How can one small protein grip a surface where acidic, basic and greasy side chains lie close together? Burying the greasy ones excludes water, but any charge buried with them needs a partner. That is the problem a nanobody faces at this largely helical site on the probable 26S proteasome regulatory subunit p27 from Torulaspora. All structures here are modeled, so every binding effect is a prediction rather than a measurement.

The target, possibly one domain of the protein: MTNVQLNGSLADPWIVEQVANLEQLSLPQVLELKSHIESELDRNFDRLKGHGADLSSPLITEDGFPRQDIDVLEVRLLRNYLNMLRNDLRAVIDRSQPLLATHSSLPVASQTTSTPTAFAEIYGLIPRSPMHSAGCQNGDKLVSVASVNATNHSNLSFLQQTIQGNANVALPLRILREGQVLDLTVTPTDTWGGSGLLGARFKLI

The starting nanobody: QVQLVESGGALVQPGGSLRLSCAASGFTNRYFDMRWYRQAPGKEREWVAGMPAGSDSTSYEDSVKGRFTISRDDARNTVYLQMNSLKPEDTAVYYCNVNMFRDYWGQGTQVTVSS

Structure prediction before any mutation:
């Protein structure tokens, strides 16, 4: 048995910093933080499930002894971390409500079965660029990149900020092509031999 | 923004069945405890059923045990309440709930059990 989860109780340093400054974050920063916390939750719920446990089932048998089929210490550490992340997520969601109200009152466009709202068209795509390697084509309509979407792109300035802040990080990319939603992944880089981090241009639509 | 939207309420005869739905948006319901409450006319809102975060376990108020089943569909971000063997005393507005720093409630859906 290891104490890896005891060290993990110090949490992701980036999440800890962002939560500590939550009241000063802009809406795009709050939404990015929300996405990171959710990613950590998914990963650590999977870890907890892999240990044969969940957040609530008893760790003690009906006879009052610790369960022998699981690593009770590690499960307790995972539960503590998951509860910390859930509390952080509650704070982040609560913070986002007034920001959403002042920034936009538009309904969420990208729900499960509805056609998503695109905000830009991809053009000037350079061969072998990060966007080309991700599977993009000229004429594709951009729906989202990471947390950037039609409601928060700020005349593409938040898109540019997000790309510059996530160099060498794989980002989820959603596009609309011929009326179909495609989910791709792009890693912005400056090592592909051309200009810029993506190798494509965007025009507002 | 956090929203809960209930649907599926109807007028049914005693012994009938209904399935209520609670569609969640603005958060992933799997990360949080999801609950059903109900409120009959002139009475206080009372807890009916609950489903903890990240778990398939369920809990029920004594008067509905064996008749009502709460479930969760992660792909649709939706919680259900299957109500069987309905009785006139089940007549109420049914509310979906999640607690963050504060309680969020849906608008409610009316269930009426009457012959």
């Amino acid at each position: 048995m290891t104490n890896v989860q005891l060290n993990g109780s110090l949490a992701d340093p980036w999440i800890v910093e962002q939560v500590a400054n939550l009241e000063q974050l802009s809406l795009p920063q709050v939404l990015e933080l929300k996405s990171h916390i959710e990613s950590e939750l998914d990963r650590n719920f999977d870890r907890l499930k892999g240990h044969g446990a969940d957040l609530s089932s008893p760790l003690i048998t009906e006879d009052g002894f610790p369960r022998q089929d699981i690593d009770v210490l590690e499960v307790r550490l995972l539960r503590n971390y998951l509860n910390m992340l859930r509390n952080d997520l509650r704070a982040v969601i609560d913070r986002s409500q007034p920001l959403l109200a002042t920034h936009s009152s538009l309904p969420v466009a990208s729900q499960t079965t509805s056609t998503p709202t695109a905000f830009a068209e991809i053009y000037g795509l350079i061969p072998r660029s990060p966007m080309h390697s991700a599977g993009c084509q000229n004429g594709d309509k951009l729906v989202s990149v990471a947390s950037v979407n039609a409601t928060n792109h700020s005349n593409l300035s938040f898109l540019q900020q997000t790309i510059q802040g996530n160099a060498n990080v794989a980002l989820p990319l959603r596009i609309l092509r011929e009326g179909q939603v495609l989910d791709l992944t792009v890693t912005p880089t400056d090592t592909w031999g051309g200009s810029g981090l993506l190798g494509a241009r965007f025009k507002l639509i | 923004q956090v929203q809960l939207v209930e649907s599926g309420g109807a007028l049914v005869q005693p012994g009938g069945s209904l399935r209520l739905s609670c569609a969640a948006s603005g958060f992933t319901n799997r990360y949080f405890d999801m609950r059903w409450y109900r409120q009959a006319p002139g009475k206080e809102r009372e807890w009916v059923a609950g489903m903890p975060a990240g778990s398939d376990s369920t809990s029920y108020e004594d008067s509905v045990k064996g008749r009502f089943t709460i479930s969760r569909d992660d792909a649709r971000n939706t919680v259900y309440l299957q109500m069987n063997s309905l009785k006139p005393e089940d007549t109420a507005v049914y509310y979906c709930n999640v607690n963050m720093f504060r309680d969020y409630w849906g608008q409610g859906t009316q269930v009426t059990v009457s012959s």

Numbering runs sequentially along each chain, without an antibody scheme. Initially, the binder's CDR1 loop meets the target around D42, F45 and L89, CDR2 reaches target D54, and CDR3 lies against target R90 to D94. Each variant mutates the incumbent, the best binder so far.

Is the binder worse after Y31F/F32W? Prediction: no, it binds better, and both mutations are kept. In CDR1, F31 gives up tyrosine's hydrogen bonds to target E38 and D42 but still packs against both, and against L41 and F45. W32 covers target R86, L89 and R90, trading I93 for R86. The pose shifts, bringing binder A53 onto target F45 and binder D56 into a salt bridge with target K49. The broader ring may suit these long side chains, though neither mutation is tested alone.

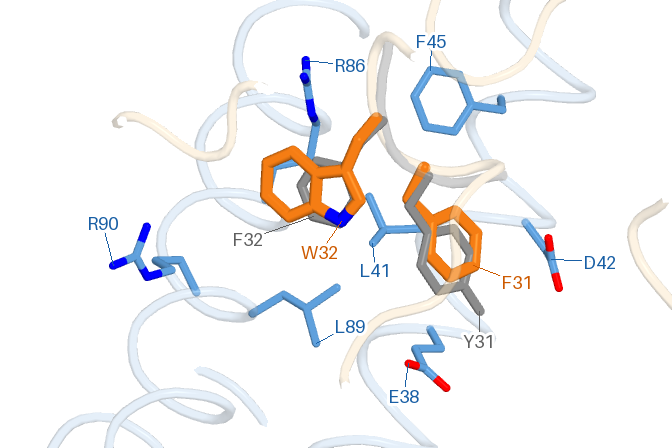
Y31F/F32W near target F45, R86 and L89, with old side chains gray (laid onto the new pose), new ones orange and target residues blue. Throughout, dashed lines are the polar contacts of just the one model drawn; the discussion ignores those that don't recur across predictions.

How does R30T/Y104W compare with the incumbent? Prediction: it probably underperforms by a wide margin. No reliable pose emerges. Threonine cannot reproduce the salt bridge from CDR1's R30 to target D42, a plausible cause, although enlarging Y104, which has no stable contact in CDR3, may also matter.

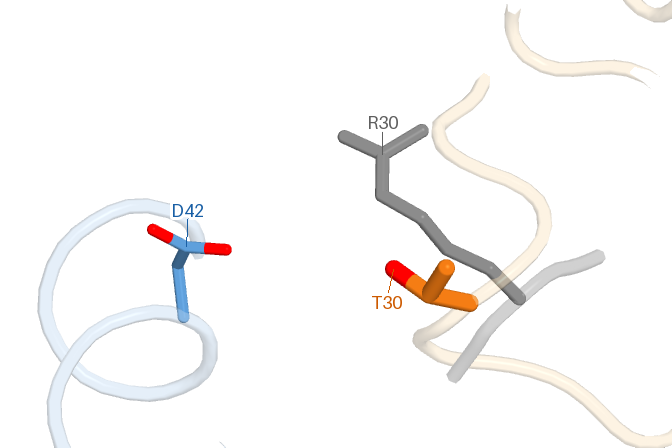
R30T beside target D42.

Any binding penalty from G26F/G54A/D56S? Prediction: none, and no bonus either. In a shifted pose, CDR1's F26 reaches target L31, K34, S96 and L100, where glycine only grazed I93. In CDR2, A54 takes over from A53 against target F45, while binder S56 forfeits the salt bridge to target K49. Gains and losses may cancel, and the incumbent stays.

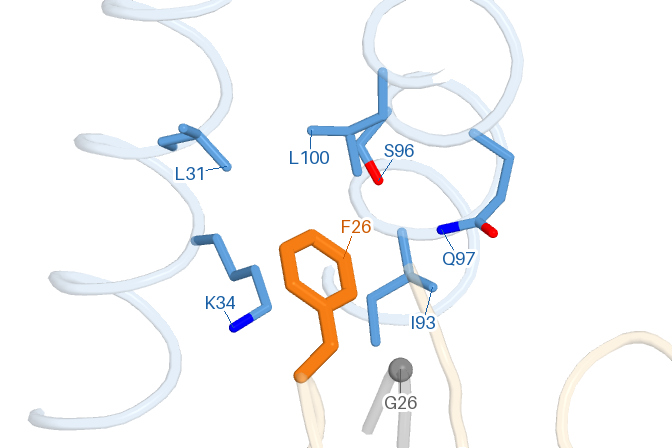
G26F among target L31, K34, S96 and L100.

Where does F31K/W32A stand against the incumbent in affinity? Prediction: it falls far short. Both CDR1 rings disappear, and the model finds no convincing pose. Lysine might seem a match for target E38 and D42, but this position also faces L41 and F45. Alanine is probably too small to replace tryptophan against target R86, L89 and R90.

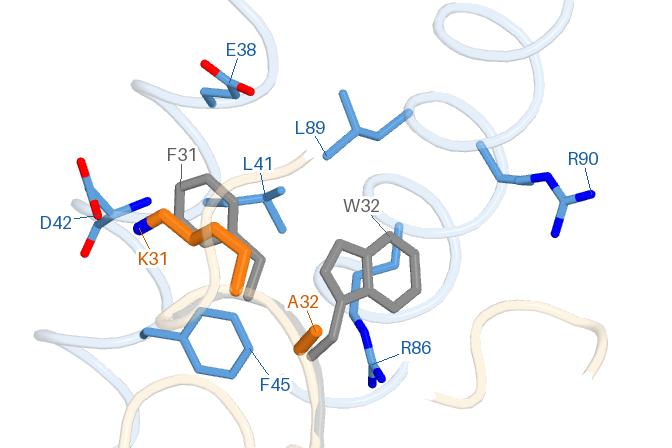
F31K/W32A laid onto the earlier pose, near target L41, F45 and L89.

Does P52E/S57R hurt or help binding? Prediction: it helps, giving a new incumbent. Neither old CDR2 residue holds a steady contact. Now E52 packs against target D54 and L55 and hydrogen-bonds to the L55 backbone and S56, while binder R57 hydrogen-bonds to target S56 and S57. Engaging this polar loop apparently outweighs both the like charge of target D54 near E52 and the loss of binder D56's salt bridge.

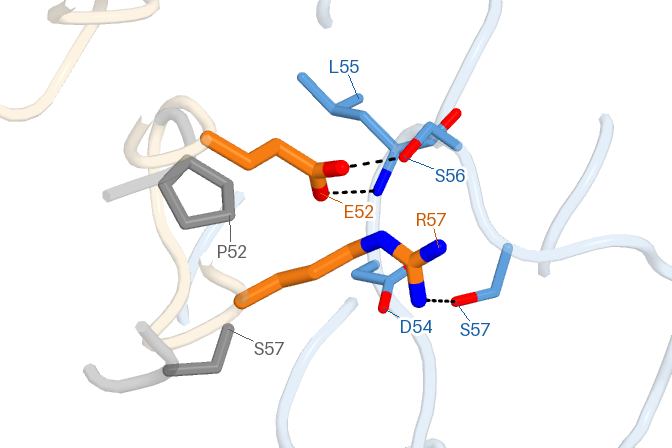
P52E/S57R at the target loop from D54 to S57.

Does the M100Y/R102Y variant bind less well than the incumbent? Prediction: yes, far less well. In CDR3, Y100 hydrogen-bonds to target E38 and packs against L89 and I93, where methionine makes little contact. Y102 meets target I93 but reduces arginine's salt bridge with D94 to a hydrogen bond. The pose moves, and binder F31 leaves target E38. New contacts appear elsewhere too, but they may not repay that disturbance.

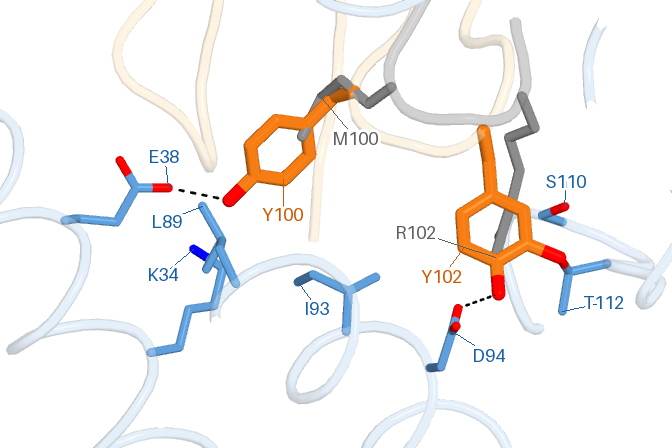
M100Y/R102Y near target E38, I93 and D94, with the old binder laid onto the new pose.

Is the binder worse after F31E/Y104M? Prediction: yes, much worse, with no dependable pose. Glutamate replaces the ring against target L41 and F45 and puts negative charge near E38 and D42, so lost packing and repulsion are both plausible. Binder Y104 only brushes target D94 beforehand, but its replacement cannot be cleared of blame.

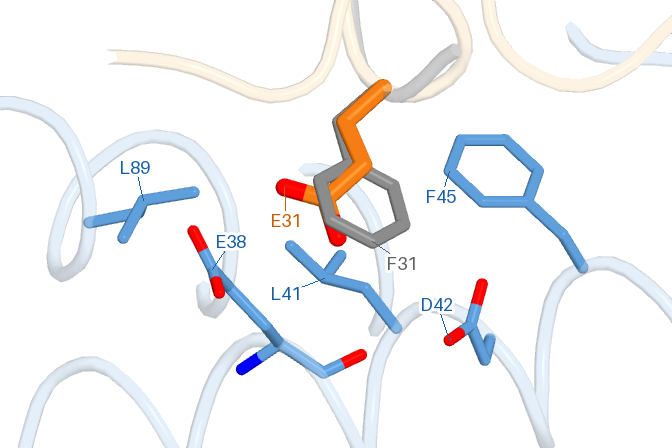
F31E laid onto the earlier pose, near target E38, L41, D42 and F45.

How does T28R/N99D/F101G compare with the incumbent? Prediction: it probably outperforms it, and all three mutations carry forward. CDR1's T28 hardly reaches target E38, whereas R28 forms a salt bridge with D42. In CDR3, position 99 has no stable contact either way, and G101 surrenders phenylalanine's packing against target N87 and R90. Binder Y104 gains a hydrogen bond to target Q97. Extra positive charge at the acidic patch is an appealing explanation, but it is not isolated.

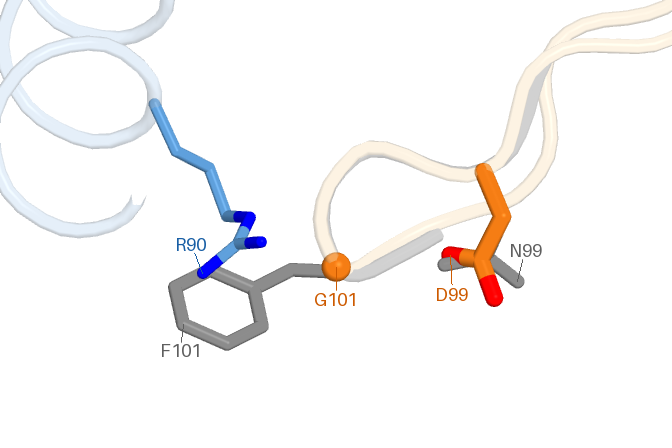
N99D/F101G near target R90, with the old binder laid onto the new pose.

Any binding penalty from D33E/G101L? Prediction: none, but no bonus, so the incumbent stays. Position 33 in CDR1 goes from marginal contact with target R86 to nothing steady. L101 packs against target R90 and D94, perhaps offsetting the loss of binder Y104's hydrogen bond to Q97.

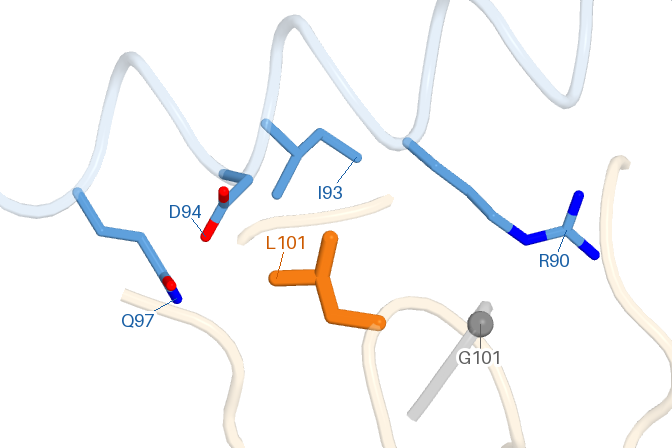
G101L beside target R90 and D94.

Where does F27T/A53S/R57K stand against the incumbent in affinity? Prediction: it falls well short, by a large margin. Position 27 in CDR1 remains peripheral, and binder S53 gains a hydrogen bond to target R86. However, K57 loses arginine's hydrogen bonds to target S56 and S57, and binder E52 lets go of target L55. A loosened hold on this loop may explain the drop.

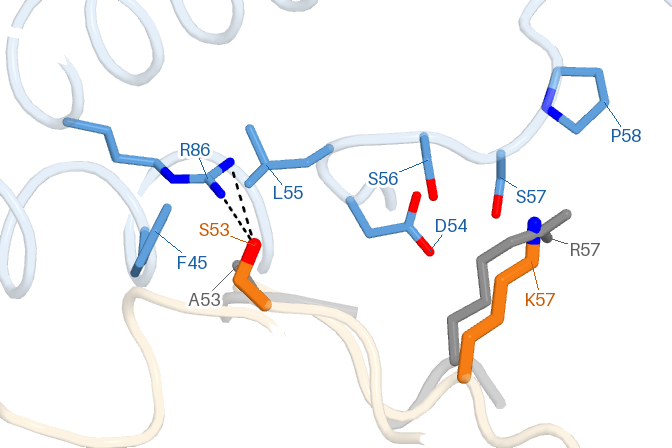
A53S/R57K near target L55, S56, S57 and R86.

Does R57S/G101F hurt or help binding? Prediction: neither, and the incumbent remains. Binder S57 hydrogen-bonds to target D54 instead of S56 and S57, while F101 packs against target R86, N87 and R90. Binder R76 gains a salt bridge to target D190, and Y104 releases Q97. Arginine at 57 thus looks replaceable in this combination, where E52 keeps its hold.

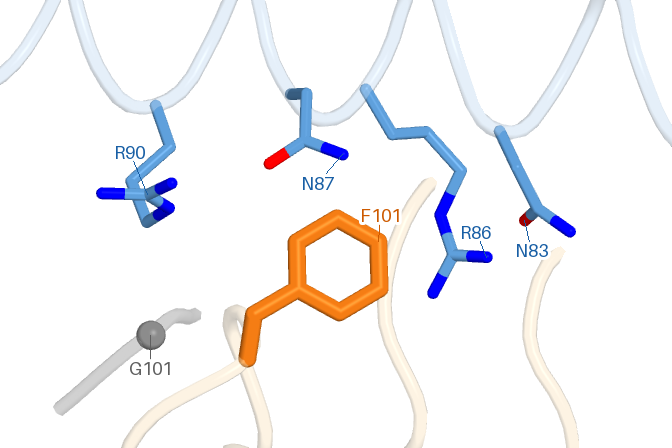
G101F against target R86, N87 and R90.

Does the F27H/R28Y/M100Y variant bind less well than the incumbent? Prediction: yes, less well. H27 skims target I93 just as phenylalanine does. Y100 keeps the backbone hydrogen bond to target R90 and adds packing there, but the pose shifts. Y28 rests on target E38 in place of the salt bridge to D42, and that lost charge pair may be the cost.

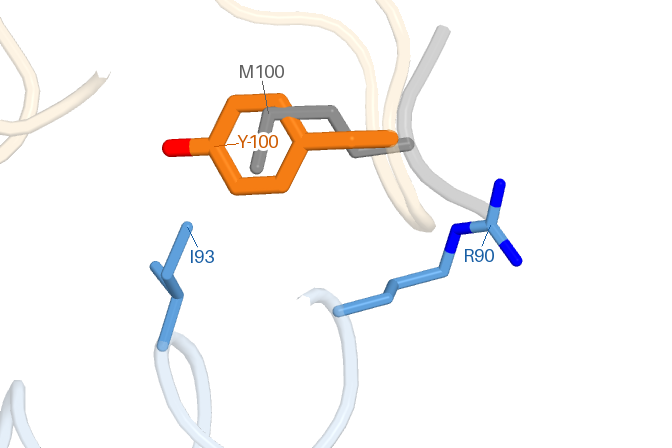
M100Y beside target R90 and I93.

Is the binder worse after R30Y/A53F/Y104S? Prediction: yes, far worse. Y30 exchanges salt bridges to target D42 and D46 for a hydrogen bond to K49, and S104 loses target Q97. F53 packs against target L55 and R86, possibly crowding its neighbors: binder E52 leaves L55, and F31 loses its backbone bond to R86. A new salt bridge from binder R57 to target D54 apparently cannot compensate.

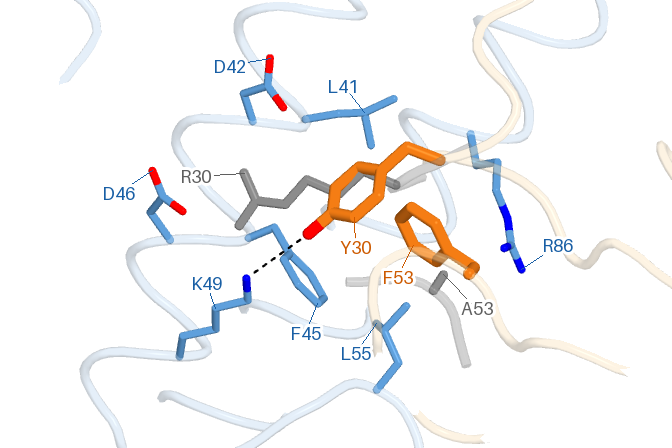
R30Y/A53F near target D42, D46, K49, L55 and R86.

How does E52L/S55L compare with the incumbent? Prediction: it probably underperforms badly. Leucine at 52 cannot make glutamate's hydrogen bonds to target L55 and S56, and binder R57 also loses target S56. Binder L55 packs against target K49 and D54, where serine has little contact, but greasy bulk seems a poor substitute for this polar network.

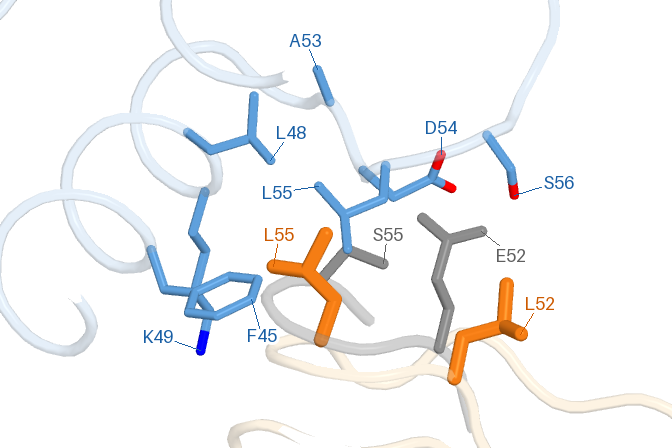
E52L/S55L near target K49, D54, L55 and S56.

Any binding penalty from F27S/R30N/S55R? Prediction: yes, a penalty. Binder S27 remains marginal, and neutral N30 drops the salt bridges to target D42 and D46. R55 packs against target K49 and D54, putting like charge near the lysine. The pose shifts, and the binder's contacts through R57, M100 and Y104 thin out. Either charge change could contribute.

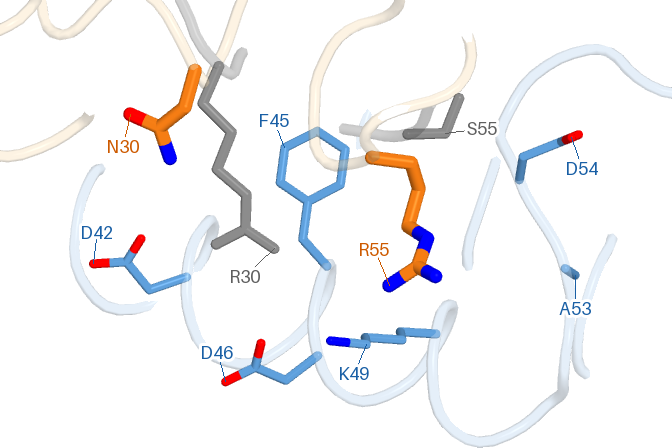
R30N/S55R near target D42, D46, K49 and D54.

Where does R28D/S55P/G101Y stand against the incumbent in affinity? Prediction: it falls far short. Binder P55 gains packing against target F45, K49 and D54, and Y101 against R90. But D28 loses the salt bridge to target D42, binder R30 loses D46, and Y104 loses Q97. Reversing a charge beside the acidic patch is a likely culprit, though proline may also strain CDR2.

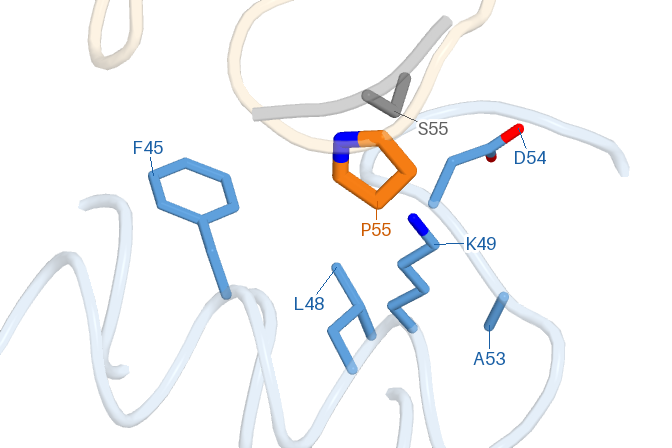
S55P near target F45, K49 and D54, with the old binder laid onto the new pose.

The best design overall combines Y31F/F32W, P52E/S57R and T28R/N99D/F101G. It has a confidently modeled interface and is predicted to bind far better than the start.

Its sequence: QVQLVESGGALVQPGGSLRLSCAASGFRNRFWDMRWYRQAPGKEREWVAGMEAGSDRTSYEDSVKGRFTISRDDARNTVYLQMNSLKPEDTAVYYCNVDMGRDYWGQGTQVTVSS

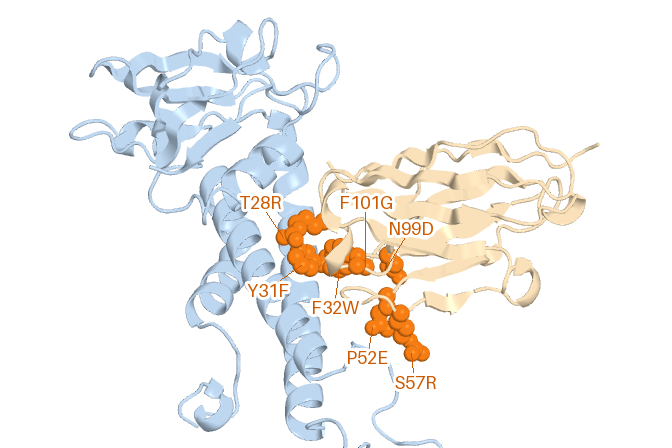
The final complex, with the target pale blue, the binder pale orange and side chains that differ from the start as orange spheres.

What does this target want? Since mutations always come in groups, individual roles remain inferences. The predictions favor an aromatic CDR1 core, with F31 against target L41 and F45 and W32 across R86, L89 and R90. Beside it, they favor arginines at binder positions 28 and 30, facing target D42 and D46. In CDR2, they favor E52 hydrogen-bonding to target L55 and S56, supported by R57, although serine at 57 is tolerated alongside F101. In CDR3, they favor keeping M100 against target R90 and I93 and Y104 near Q97, while position 101 accepts glycine, leucine or phenylalanine in the combinations tried.

The predictions disfavor charge at binder position 31, removing either CDR1 arginine, tyrosine at 100, and changes that pull E52 off the target loop. Extra packing at the edges does not appear to make up for losing these interactions.